The target was an excisionase family DNA binding protein from Kineococcus xinjiangensis, possibly just one domain of it. The site was a largely helical surface, and the binder was a nanobody, numbered here sequentially rather than by an antibody scheme.

Target sequence: MVGMTRHLDALFDCYGPHLTINDLMAILGVSRATAYKLVQHGEVPAYRVGSSWLILRDEVREHLAAGSNQTGGQPALGEGDSDPA

Starting nanobody: QVQLQESGGGLVQAGGSLRLSCAASGTLFIVNAEGWYRQAPGKEREFVAAIPNEGRTNYADSVKGRFTISRDNAKNTVYLQMNSLKPEDTAVYYCAVLLIPGGTLTYYDYWGQGTQVTVSS

Computed backbone of the complex, before any changes:
């Protein structure tokens, strides 16, 4: 459960140690504009290198993991709260 | 609520094949990744295979070339085709689904109950 066996880990292990903006779009399910905004506003950890961004896979993974630990219960998926079957 | 149900486990001779299925129910139409994990008695749960919504599949080194993960989005089902099975593959196999809702920075893992795979020598 803790650490090395989260399914979050397996998603990120599908990617190399540096993420492109396209990788971030795929991981988070967001548009290119949103991915750049998340990086530019510091909502996703990244480092500015010249005119581009260095995005470290493991830092992004742990950033998401920290949010998970603050949830008190299971999330609702929106359109299907009426019937689990 | 997301529910995952594995099936297709069982007893098989070494060299044989099994196909595991993981059916998702609830409102799980868009997920970020599906995966398979296994846990043998007395060992930590280990990664087997993952298939992200976009991007390439990934496999543990111990199963590369023998196992294939695939997904049928119309059925909300992910599969693990296991060929050339070895006694070392004996374990409870779990499917998992990762969801990052609406591009939030909060993630949720959903896990199945597990299905036993036993490979006899």
């Amino acid at each position: 459960m803790v650490g090395m066996t989260r399914h979050l880990d397996a998603l990120f292990d599908c990617y190399g140690p540096h993420l492109t903006i396209n990788d971030l779009m795929a991981i988070l399910g967001v548009s290119r504009a949103t991915a750049y905004k998340l990086v530019q506003h510091g909502e996703v950890p990244a480092y500015r290198v010249g005119s581009s961004w260095l995005i470290l896979r493991d830092e992004v993974r742990e950033h998401l993991a920290a949010g998970s630990n603050q949830t008190g219960g299971q999330p609702a998926l929106g359109e299907g709260d009426s019937d689990p079957a | 609520q997301v529910q995952l149900q594995e099936s297709g486990g069982g007893l098989v001779q070494a060299g044989g094949s099994l196909r595991l299925s993981c059916a998702a129910s609830g409102t799980l139409f868009i997920v970020n990744a599906e995966g398979w994990y296994r846990q043998a008695p007395g060992k930590e749960r280990e990664f087997v295979a993952a298939i992200p919504n976009e991007g390439r599949t990934n496999y543990a080194d111990s199963v590369k070339g023998r196992f294939t993960i695939s997904r049928d989005n119309a059925k909300n089902t992910v599969y693990l085709q296991m060929n050339s099975l070895k006694p070392e593959d004996t374990a409870v196999y779990y499917c998992a689904v990762l969801l990052i809702p609406g591009g939030t920075l909060t993630y949720y893992d959903y896990w199945g109950q597990g299905t036993q795979v036993t490979v006899s020598s």

Every structure and binding effect described here was computed, not measured. At the start, the nanobody's CDR1, CDR3 and framework surrounded target His7, CDR2 lay by target Cys14 and Tyr15, and CDR3 reached target Leu28 and Leu64. Each variant was compared with the reference, meaning the best design up to that point. All swaps were in the nanobody.

## Variant 1: CDR2 and CDR3

Changing arginine 56 to lysine, asparagine 58 to alanine, tyrosine 108 to alanine and aspartate 109 to glutamate was likely detrimental to predicted binding. In the reference, Asn58 rested on target Cys14 and Asp109 hydrogen-bonded to the backbone of target His7. The variant gave no reliable pose, so contacts could not explain the decline.

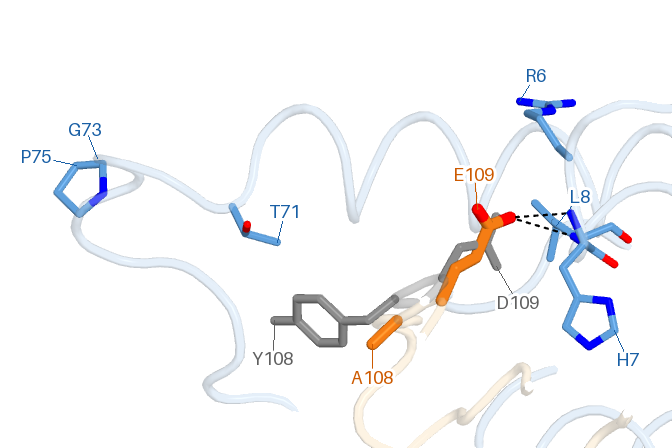
Aspartate 109 to glutamate and tyrosine 108 to alanine near target Arg6, His7 and Leu8, with old side chains gray, new ones orange and target residues blue. In every panel, a dashed line is a polar contact in that particular model; a bond that most other predictions lack is treated as absent in the text.

## Variant 2: positions 56 and 109

With only arginine 56 to lysine and aspartate 109 to glutamate, what you got was no real shift in predicted binding. Lys56 just grazed target Cys14, as arginine had. The longer Glu109 packed against target His7 and hydrogen-bonded to the backbone of both His7 and Leu8, but this brought the pair no clear advantage. The reference stayed.

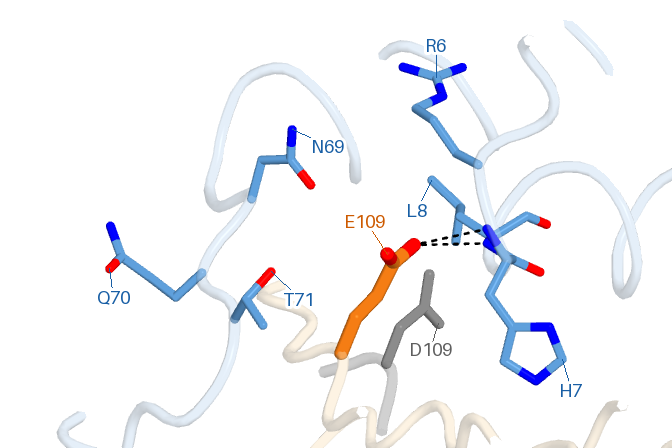
Aspartate 109 to glutamate beside target Arg6, His7 and Leu8.

## Variant 3: positions 56 and 98

Arginine 56 to valine with leucine 98 to phenylalanine was evaluated, and the computed call was unfavorable. Leu98 had nestled against target His7, Leu8 and Leu11. A rigid ring may have fitted there poorly, but no dependable pose emerged, and Val56 could have contributed.

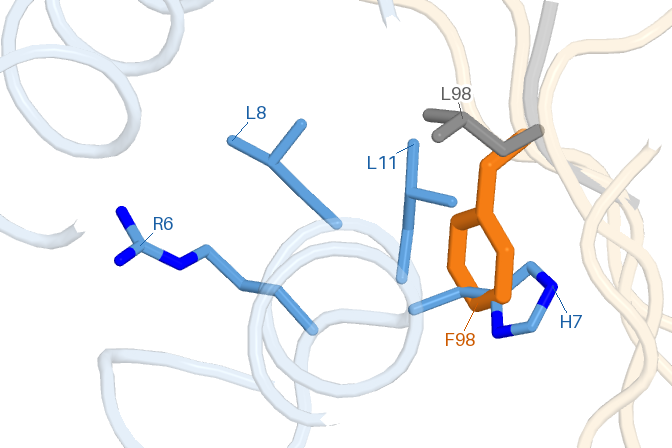
Leucine 98 to phenylalanine, laid onto the earlier design's pose, with target His7, Leu8 and Leu11.

## Variant 4: both ends of CDR3

The predicted outcome of valine 97 to alanine, leucine 99 to histidine, aspartate 109 to phenylalanine and tyrosine 110 to asparagine was a less stable complex, with no trustworthy pose. Only Asp109 had made a substantial contact. Phenylalanine's side chain could not have reproduced that hydrogen bond to target His7, which was one plausible cause.

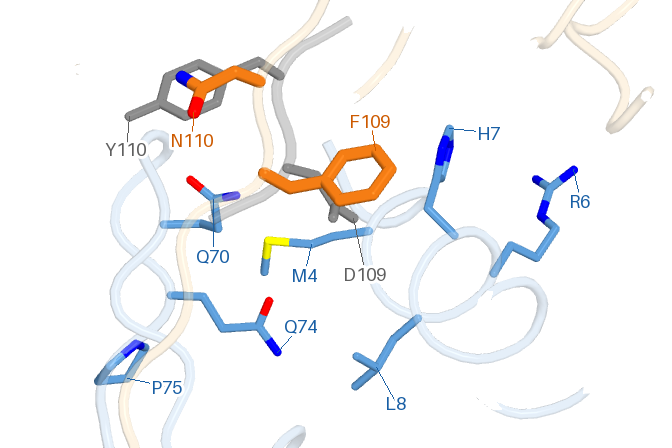
Aspartate 109 to phenylalanine and tyrosine 110 to asparagine near target Arg6, His7 and Leu8.

## Variant 5: positions 56 and 107

Next came arginine 56 to lysine with tyrosine 107 to leucine. Predicted affinity worsened, and the pose became uncertain. Tyr107 had spanned target Leu8, Leu64, Ala65 and Ser68. Since variant 2 had tolerated Lys56, suspicion fell on losing that broad ring.

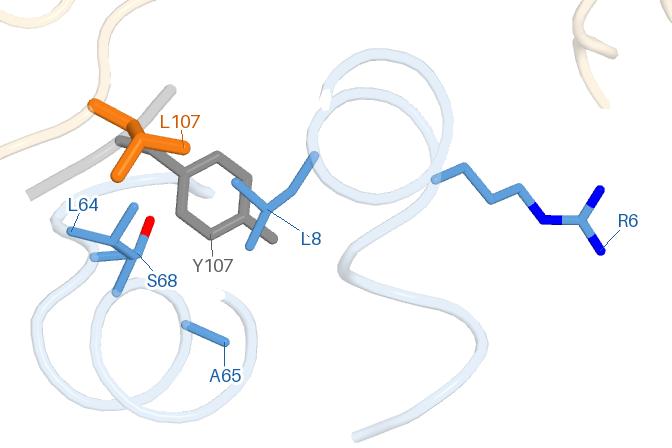
Tyrosine 107 to leucine among target Leu8, Leu64, Ala65 and Ser68.

## Variant 6: CDR1 and the CDR3 hydrophobics

Swapped into the reference, glycine 26 to phenylalanine, leucine 98 to lysine, leucine 105 to methionine and tyrosine 107 to tryptophan impaired predicted binding. Three packing residues changed at once, including Leu105, which had lain against target Leu28, Glu43, Val44 and Leu64. Placing lysine's charge by target Leu8 and Leu11 looked costly, though no credible pose was available to check.

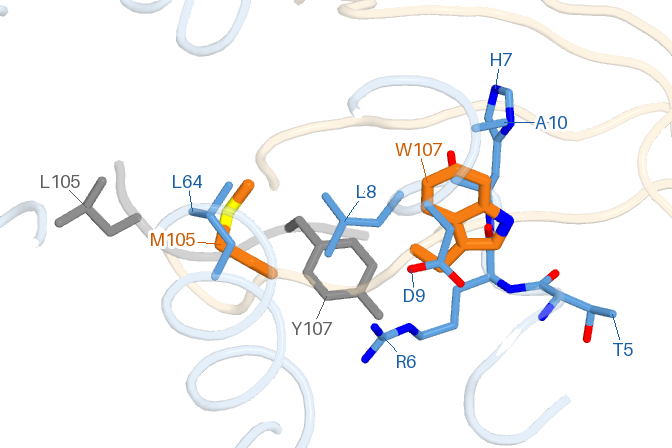
Tyrosine 107 to tryptophan and leucine 105 to methionine, laid onto the earlier design's pose, with target His7, Leu8 and Leu64.

## Variant 7: CDR2 and position 103

Asparagine 53 to serine, glutamate 54 to aspartate, arginine 56 to lysine and glycine 103 to leucine were together likely neutral for predicted binding. The pose shifted. Ser53 hydrogen-bonded to the backbone of target Ala26, Asp54 hydrogen-bonded to target Tyr15, and Lys56 formed a salt bridge with target Asp23. Asp54 also sat near that same acid, and repulsion may have offset the gains. Leu103 found no lasting contact, and the reference stayed.

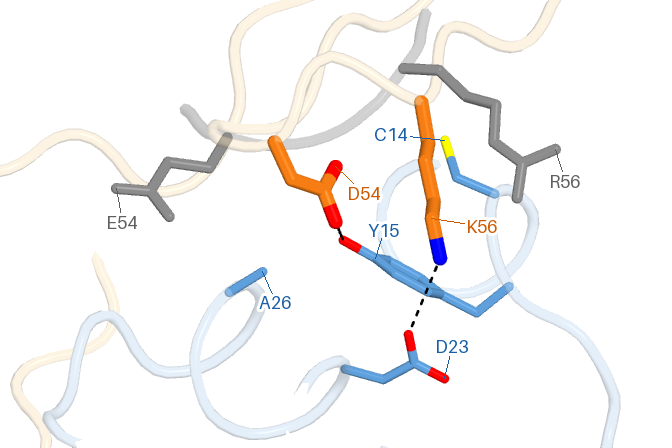
Glutamate 54 to aspartate and arginine 56 to lysine by target Cys14, Tyr15, Asp23 and Ala26.

## Variant 8: CDR1

Introducing glycine 26 to tyrosine and asparagine 32 to valine gave a decline in predicted binding and no settled pose. Gly26 had made no lasting contact, whereas Asn32 had hydrogen-bonded to the backbone of target Ile27. Valine lacks the amide for that job, though replacing a flexible glycine might also have distorted the loop.

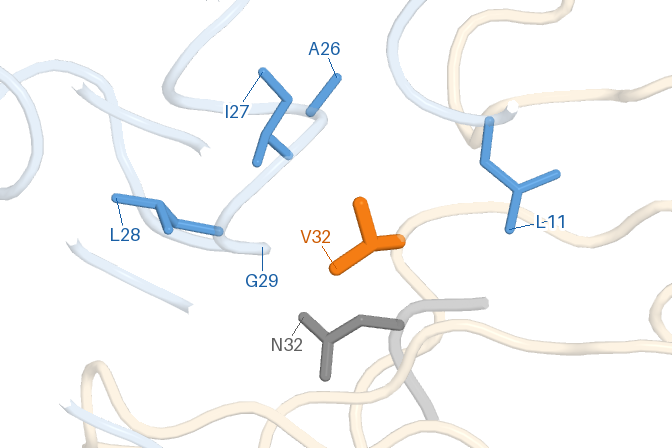
Asparagine 32 to valine near target Ala26, Ile27 and Leu28.

## Variant 9: positions 26 and 98

For glycine 26 to methionine with leucine 98 to methionine, the computed verdict was unfavorable. Methionine kept position 98 hydrophobic, yet no reliable pose formed. Perhaps target His7, Leu8 and Leu11 suited leucine's branched shape, but every variant replacing Gly26 had also fared worse.

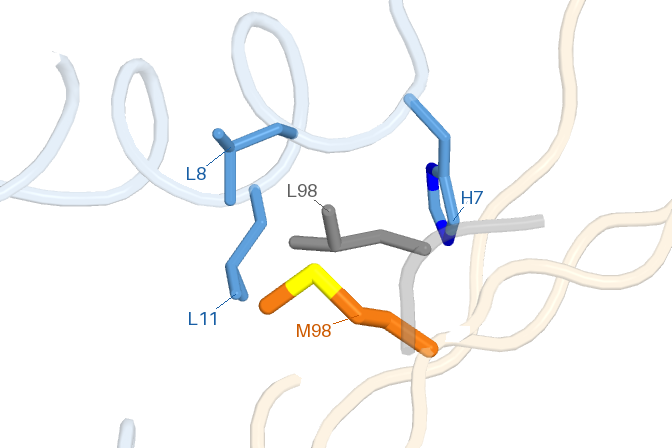
Leucine 98 to methionine against target His7, Leu8 and Leu11.

## Variant 10: charged residues

The predicted outcome of glutamate 34 to aspartate, glutamate 54 to aspartate, arginine 56 to lysine and aspartate 109 to glutamate was a more stable complex. This became the reference.

Glu54 had bonded to target Tyr15 through its backbone; Asp54 hydrogen-bonded to Tyr15 and packed against both it and target Ala26. Lys56 leaned on Tyr15 and paired with target Asp23, perhaps easing that acid's repulsion of Asp54. Glu109 bonded to the backbone of target His7 and Leu8, while Asp34 only brushed His7, as before. Each set of new contacts had appeared in a neutral variant, so the gain may have needed both.

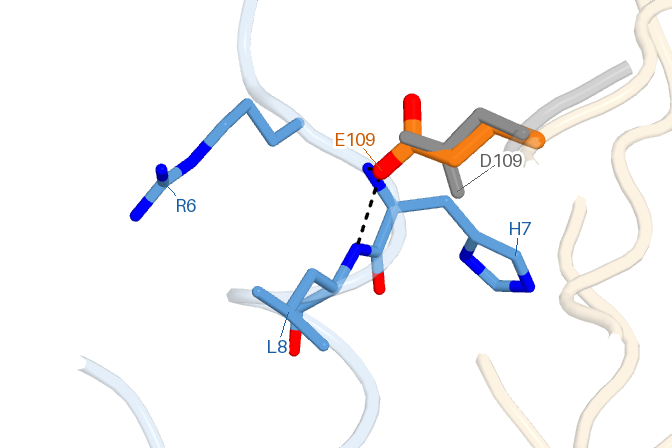
Aspartate 109 to glutamate alongside target Arg6, His7 and Leu8.

## Variant 11: two alanines

Then came proline 52 to alanine and tyrosine 108 to alanine. Predicted affinity improved, and both swaps were carried forward. Pro52 had touched target Leu11, Cys14 and Tyr15, while Ala52 kept only Tyr15. Ala108 gave up the tyrosine's packing on target Gly73, Gln74 and Pro75. Although Asn58 picked up target Asp13, the mostly lost contacts did not explain the gain. Smaller side chains may have let the loops settle more comfortably.

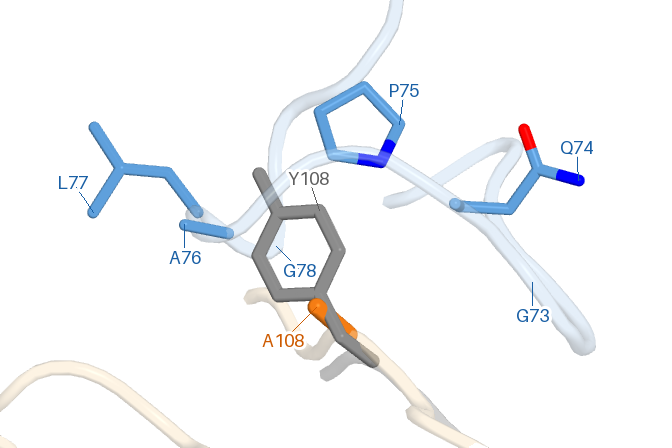
Tyrosine 108 to alanine near target Gly73, Gln74 and Pro75.

## Variant 12: all three loops

In the new reference, asparagine 32 to aspartate, asparagine 58 to isoleucine, alanine 96 to arginine and tyrosine 107 to phenylalanine severely impaired predicted binding. Asp32 lost the bond to target Ile27, as expected when a donor amide becomes a carboxylate. Arg96 bonded to the backbone of target His7, but nanobody Gly35 and Tyr37 lost their hydrogen bonds to that histidine, suggesting crowding. Ile58 packed much as before, and Phe107 still covered target Leu8 and Leu64 but lost a hydrogen bond to Ser68.

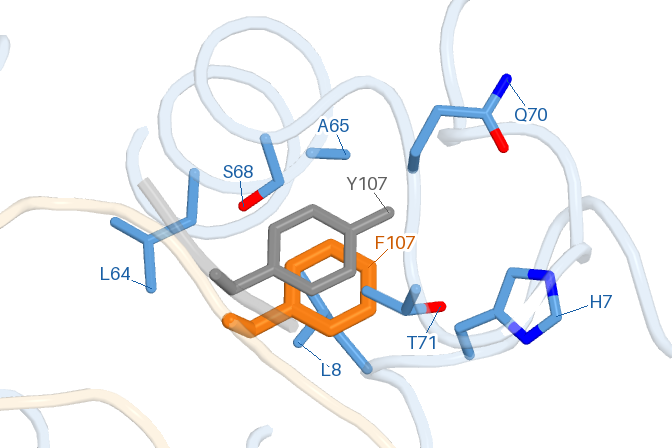
Tyrosine 107 to phenylalanine among target His7, Leu8, Leu64 and Ser68.

## Variant 13: two CDR3 leucines

Leucine 98 to tyrosine with leucine 105 to proline was likely very detrimental to predicted binding. Tyr98 gained a hydrogen bond to the backbone of target Ile27 but let go of Leu8. Leu105 had covered target Leu28, Leu38, Glu43, Val44 and Leu64, a patch that proline hardly reached. The lost hydrophobic packing probably outweighed the new bond.

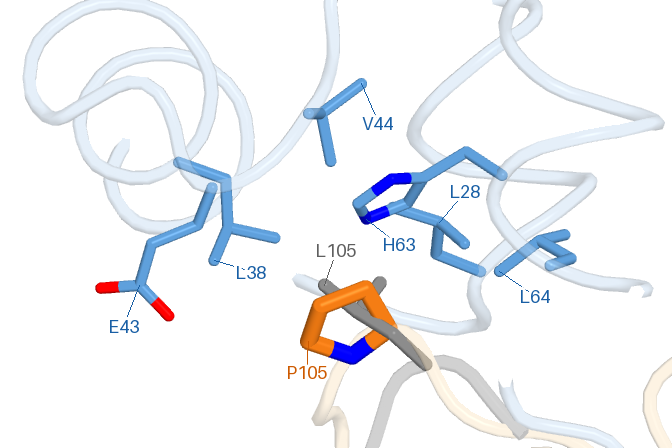
Leucine 105 to proline facing target Leu28, Leu38, Val44 and Leu64.

## Variant 14: positions 32, 57, 100 and 110

With asparagine 32 to lysine, threonine 57 to isoleucine, isoleucine 100 to proline and tyrosine 110 to histidine, you got a steep decline in predicted binding. The pose was too uncertain to read. Asn32 had bonded to target Ile27, and Ile100 had packed on target Ile27, Leu28 and Leu64, making those two the likelier losses.

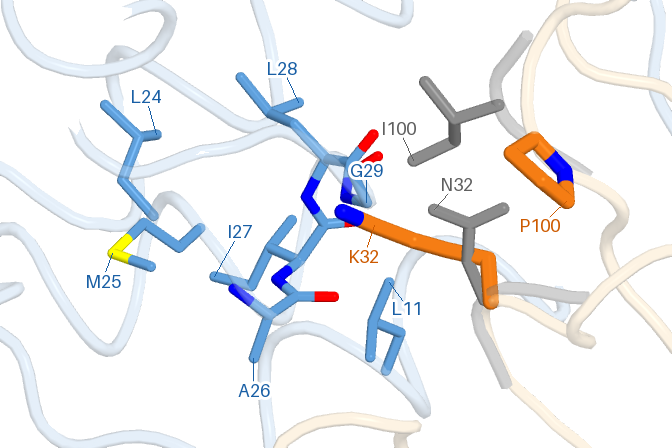
Asparagine 32 to lysine and isoleucine 100 to proline, laid onto the earlier design's pose, near target Ile27 and Leu28.

## Variant 15: along CDR3

Proline 101 to glycine, glycine 102 to leucine, tyrosine 107 to lysine and glutamate 109 to serine were assessed together, and the computed call was strongly unfavorable. No convincing pose remained. Lysine was probably a poor partner for target Leu8 and Leu64, and serine perhaps too short to reach the backbone of target His7 and Leu8. The other swaps could have reshaped the loop.

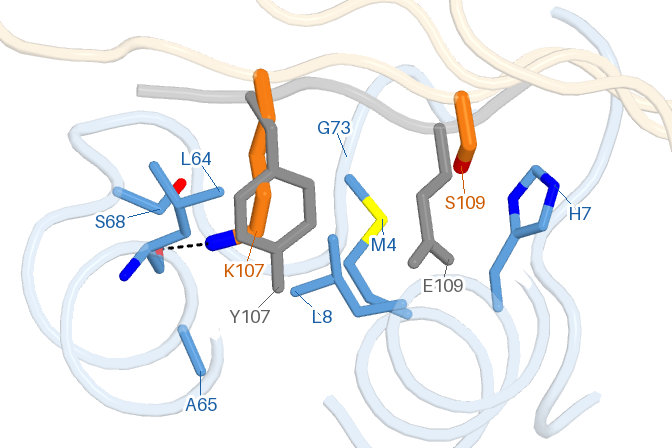
Tyrosine 107 to lysine and glutamate 109 to serine near target His7, Leu8, Leu64 and Ser68.

## Variant 16: larger CDR3 side chains

The predicted outcome of leucine 98 to tryptophan, glycine 103 to asparagine, threonine 104 to tyrosine and alanine 108 to phenylalanine was a much less stable complex. Trp98 kept leucine's partners, Tyr104 gained packing around target Val44 and Leu64, and neither Asn103 nor Phe108 engaged the target. However, nanobody Gly35 and Ala96 lost their backbone hydrogen bonds to target His7. The added bulk may have pried that histidine loose.

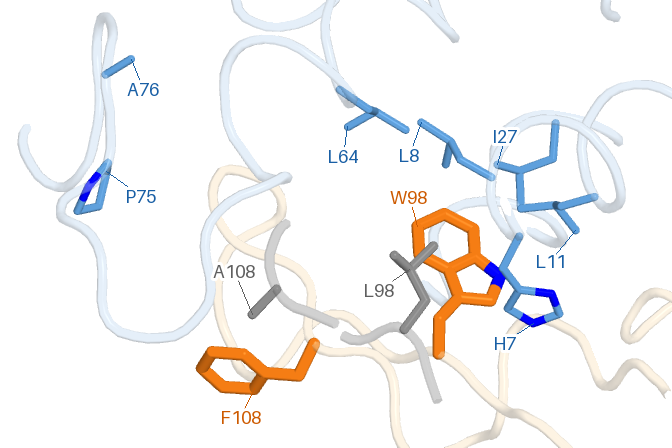
Leucine 98 to tryptophan and alanine 108 to phenylalanine with target His7, Leu8, Leu11 and Pro75.

## Variant 17: positions 50, 96, 98 and 101

Next were alanine 50 to aspartate, alanine 96 to arginine, leucine 98 to phenylalanine and proline 101 to glutamine. Predicted affinity worsened sharply, leaving no usable pose. Ala50 had rested on target Ala10 and Ala96 on target His7, so charged replacements may have fitted badly. Arg96 and Phe98 had each appeared in poorer variants, though never alone.

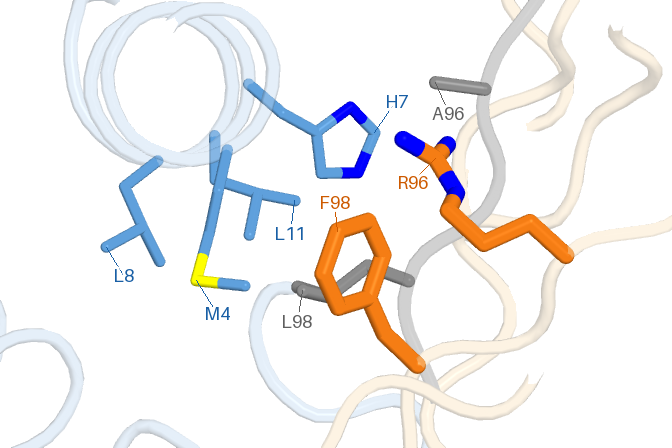
Leucine 98 to phenylalanine and alanine 96 to arginine around target His7, Leu8 and Leu11.

## Variant 18: positions 53 and 58

Swapped into the reference, asparagine 53 to serine and asparagine 58 to alanine boosted predicted binding, and both were kept. Asn53 had only skimmed target Ala26, whereas Ser53 hydrogen-bonded to its backbone. Ala58 retained the packing on target Asp13 and Cys14, and nanobody Ala52 and Lys56 now packed on Cys14 too. Shorter side chains seemingly let CDR2 sit closer, though neither swap was tested alone.

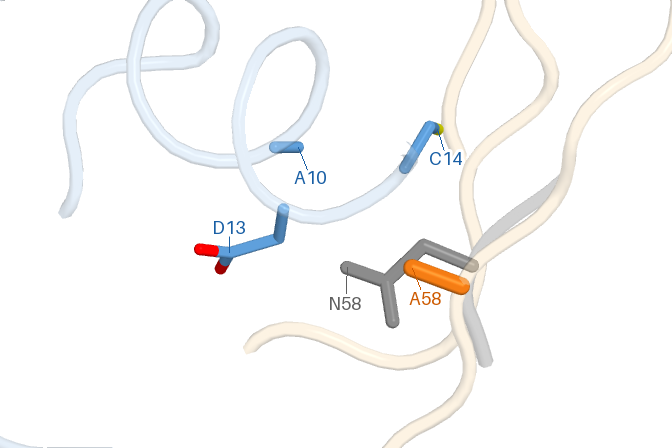
Asparagine 58 to alanine beside target Ala10, Asp13 and Cys14.

## What the target wanted

Variant 18 was the best overall, predicted to bind far better than the start, with a moderately confident interface.

Final nanobody: QVQLQESGGGLVQAGGSLRLSCAASGTLFIVNADGWYRQAPGKEREFVAAIASDGKTAYADSVKGRFTISRDNAKNTVYLQMNSLKPEDTAVYYCAVLLIPGGTLTYAEYWGQGTQVTVSS

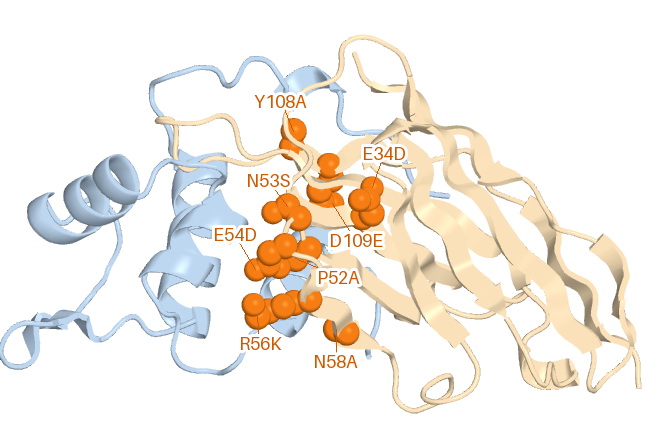
The whole final complex, with the target pale blue, the nanobody pale orange and side chains that differ from the start as orange spheres.

The final design included every swap from the unfavorable variant 1, a reminder that the rest of the sequence mattered and that grouped swaps rarely identified a single cause.

The predictions favored keeping target His7 enclosed by hydrogen bonds from nanobody Tyr37 and the backbone of Ala33, Gly35 and Ala96, with Glu109 reaching the adjoining target backbone. They favored leucines at nanobody positions 98 and 105, isoleucine at 100 and tyrosine at 107 over the hydrophobic surface around target Leu8, Leu11, Leu28 and Leu64, plus the Asn32 amide for target Ile27. In CDR2, they favored small residues at 52, 53 and 58, with Asp54 against target Tyr15 and Lys56 paired with target Asp23. The things to avoid, by these predictions, were extra bulk at 96 or 98, charge or proline in place of the hydrophobic contacts, and new contacts bought at the expense of the hydrogen bonds to target His7.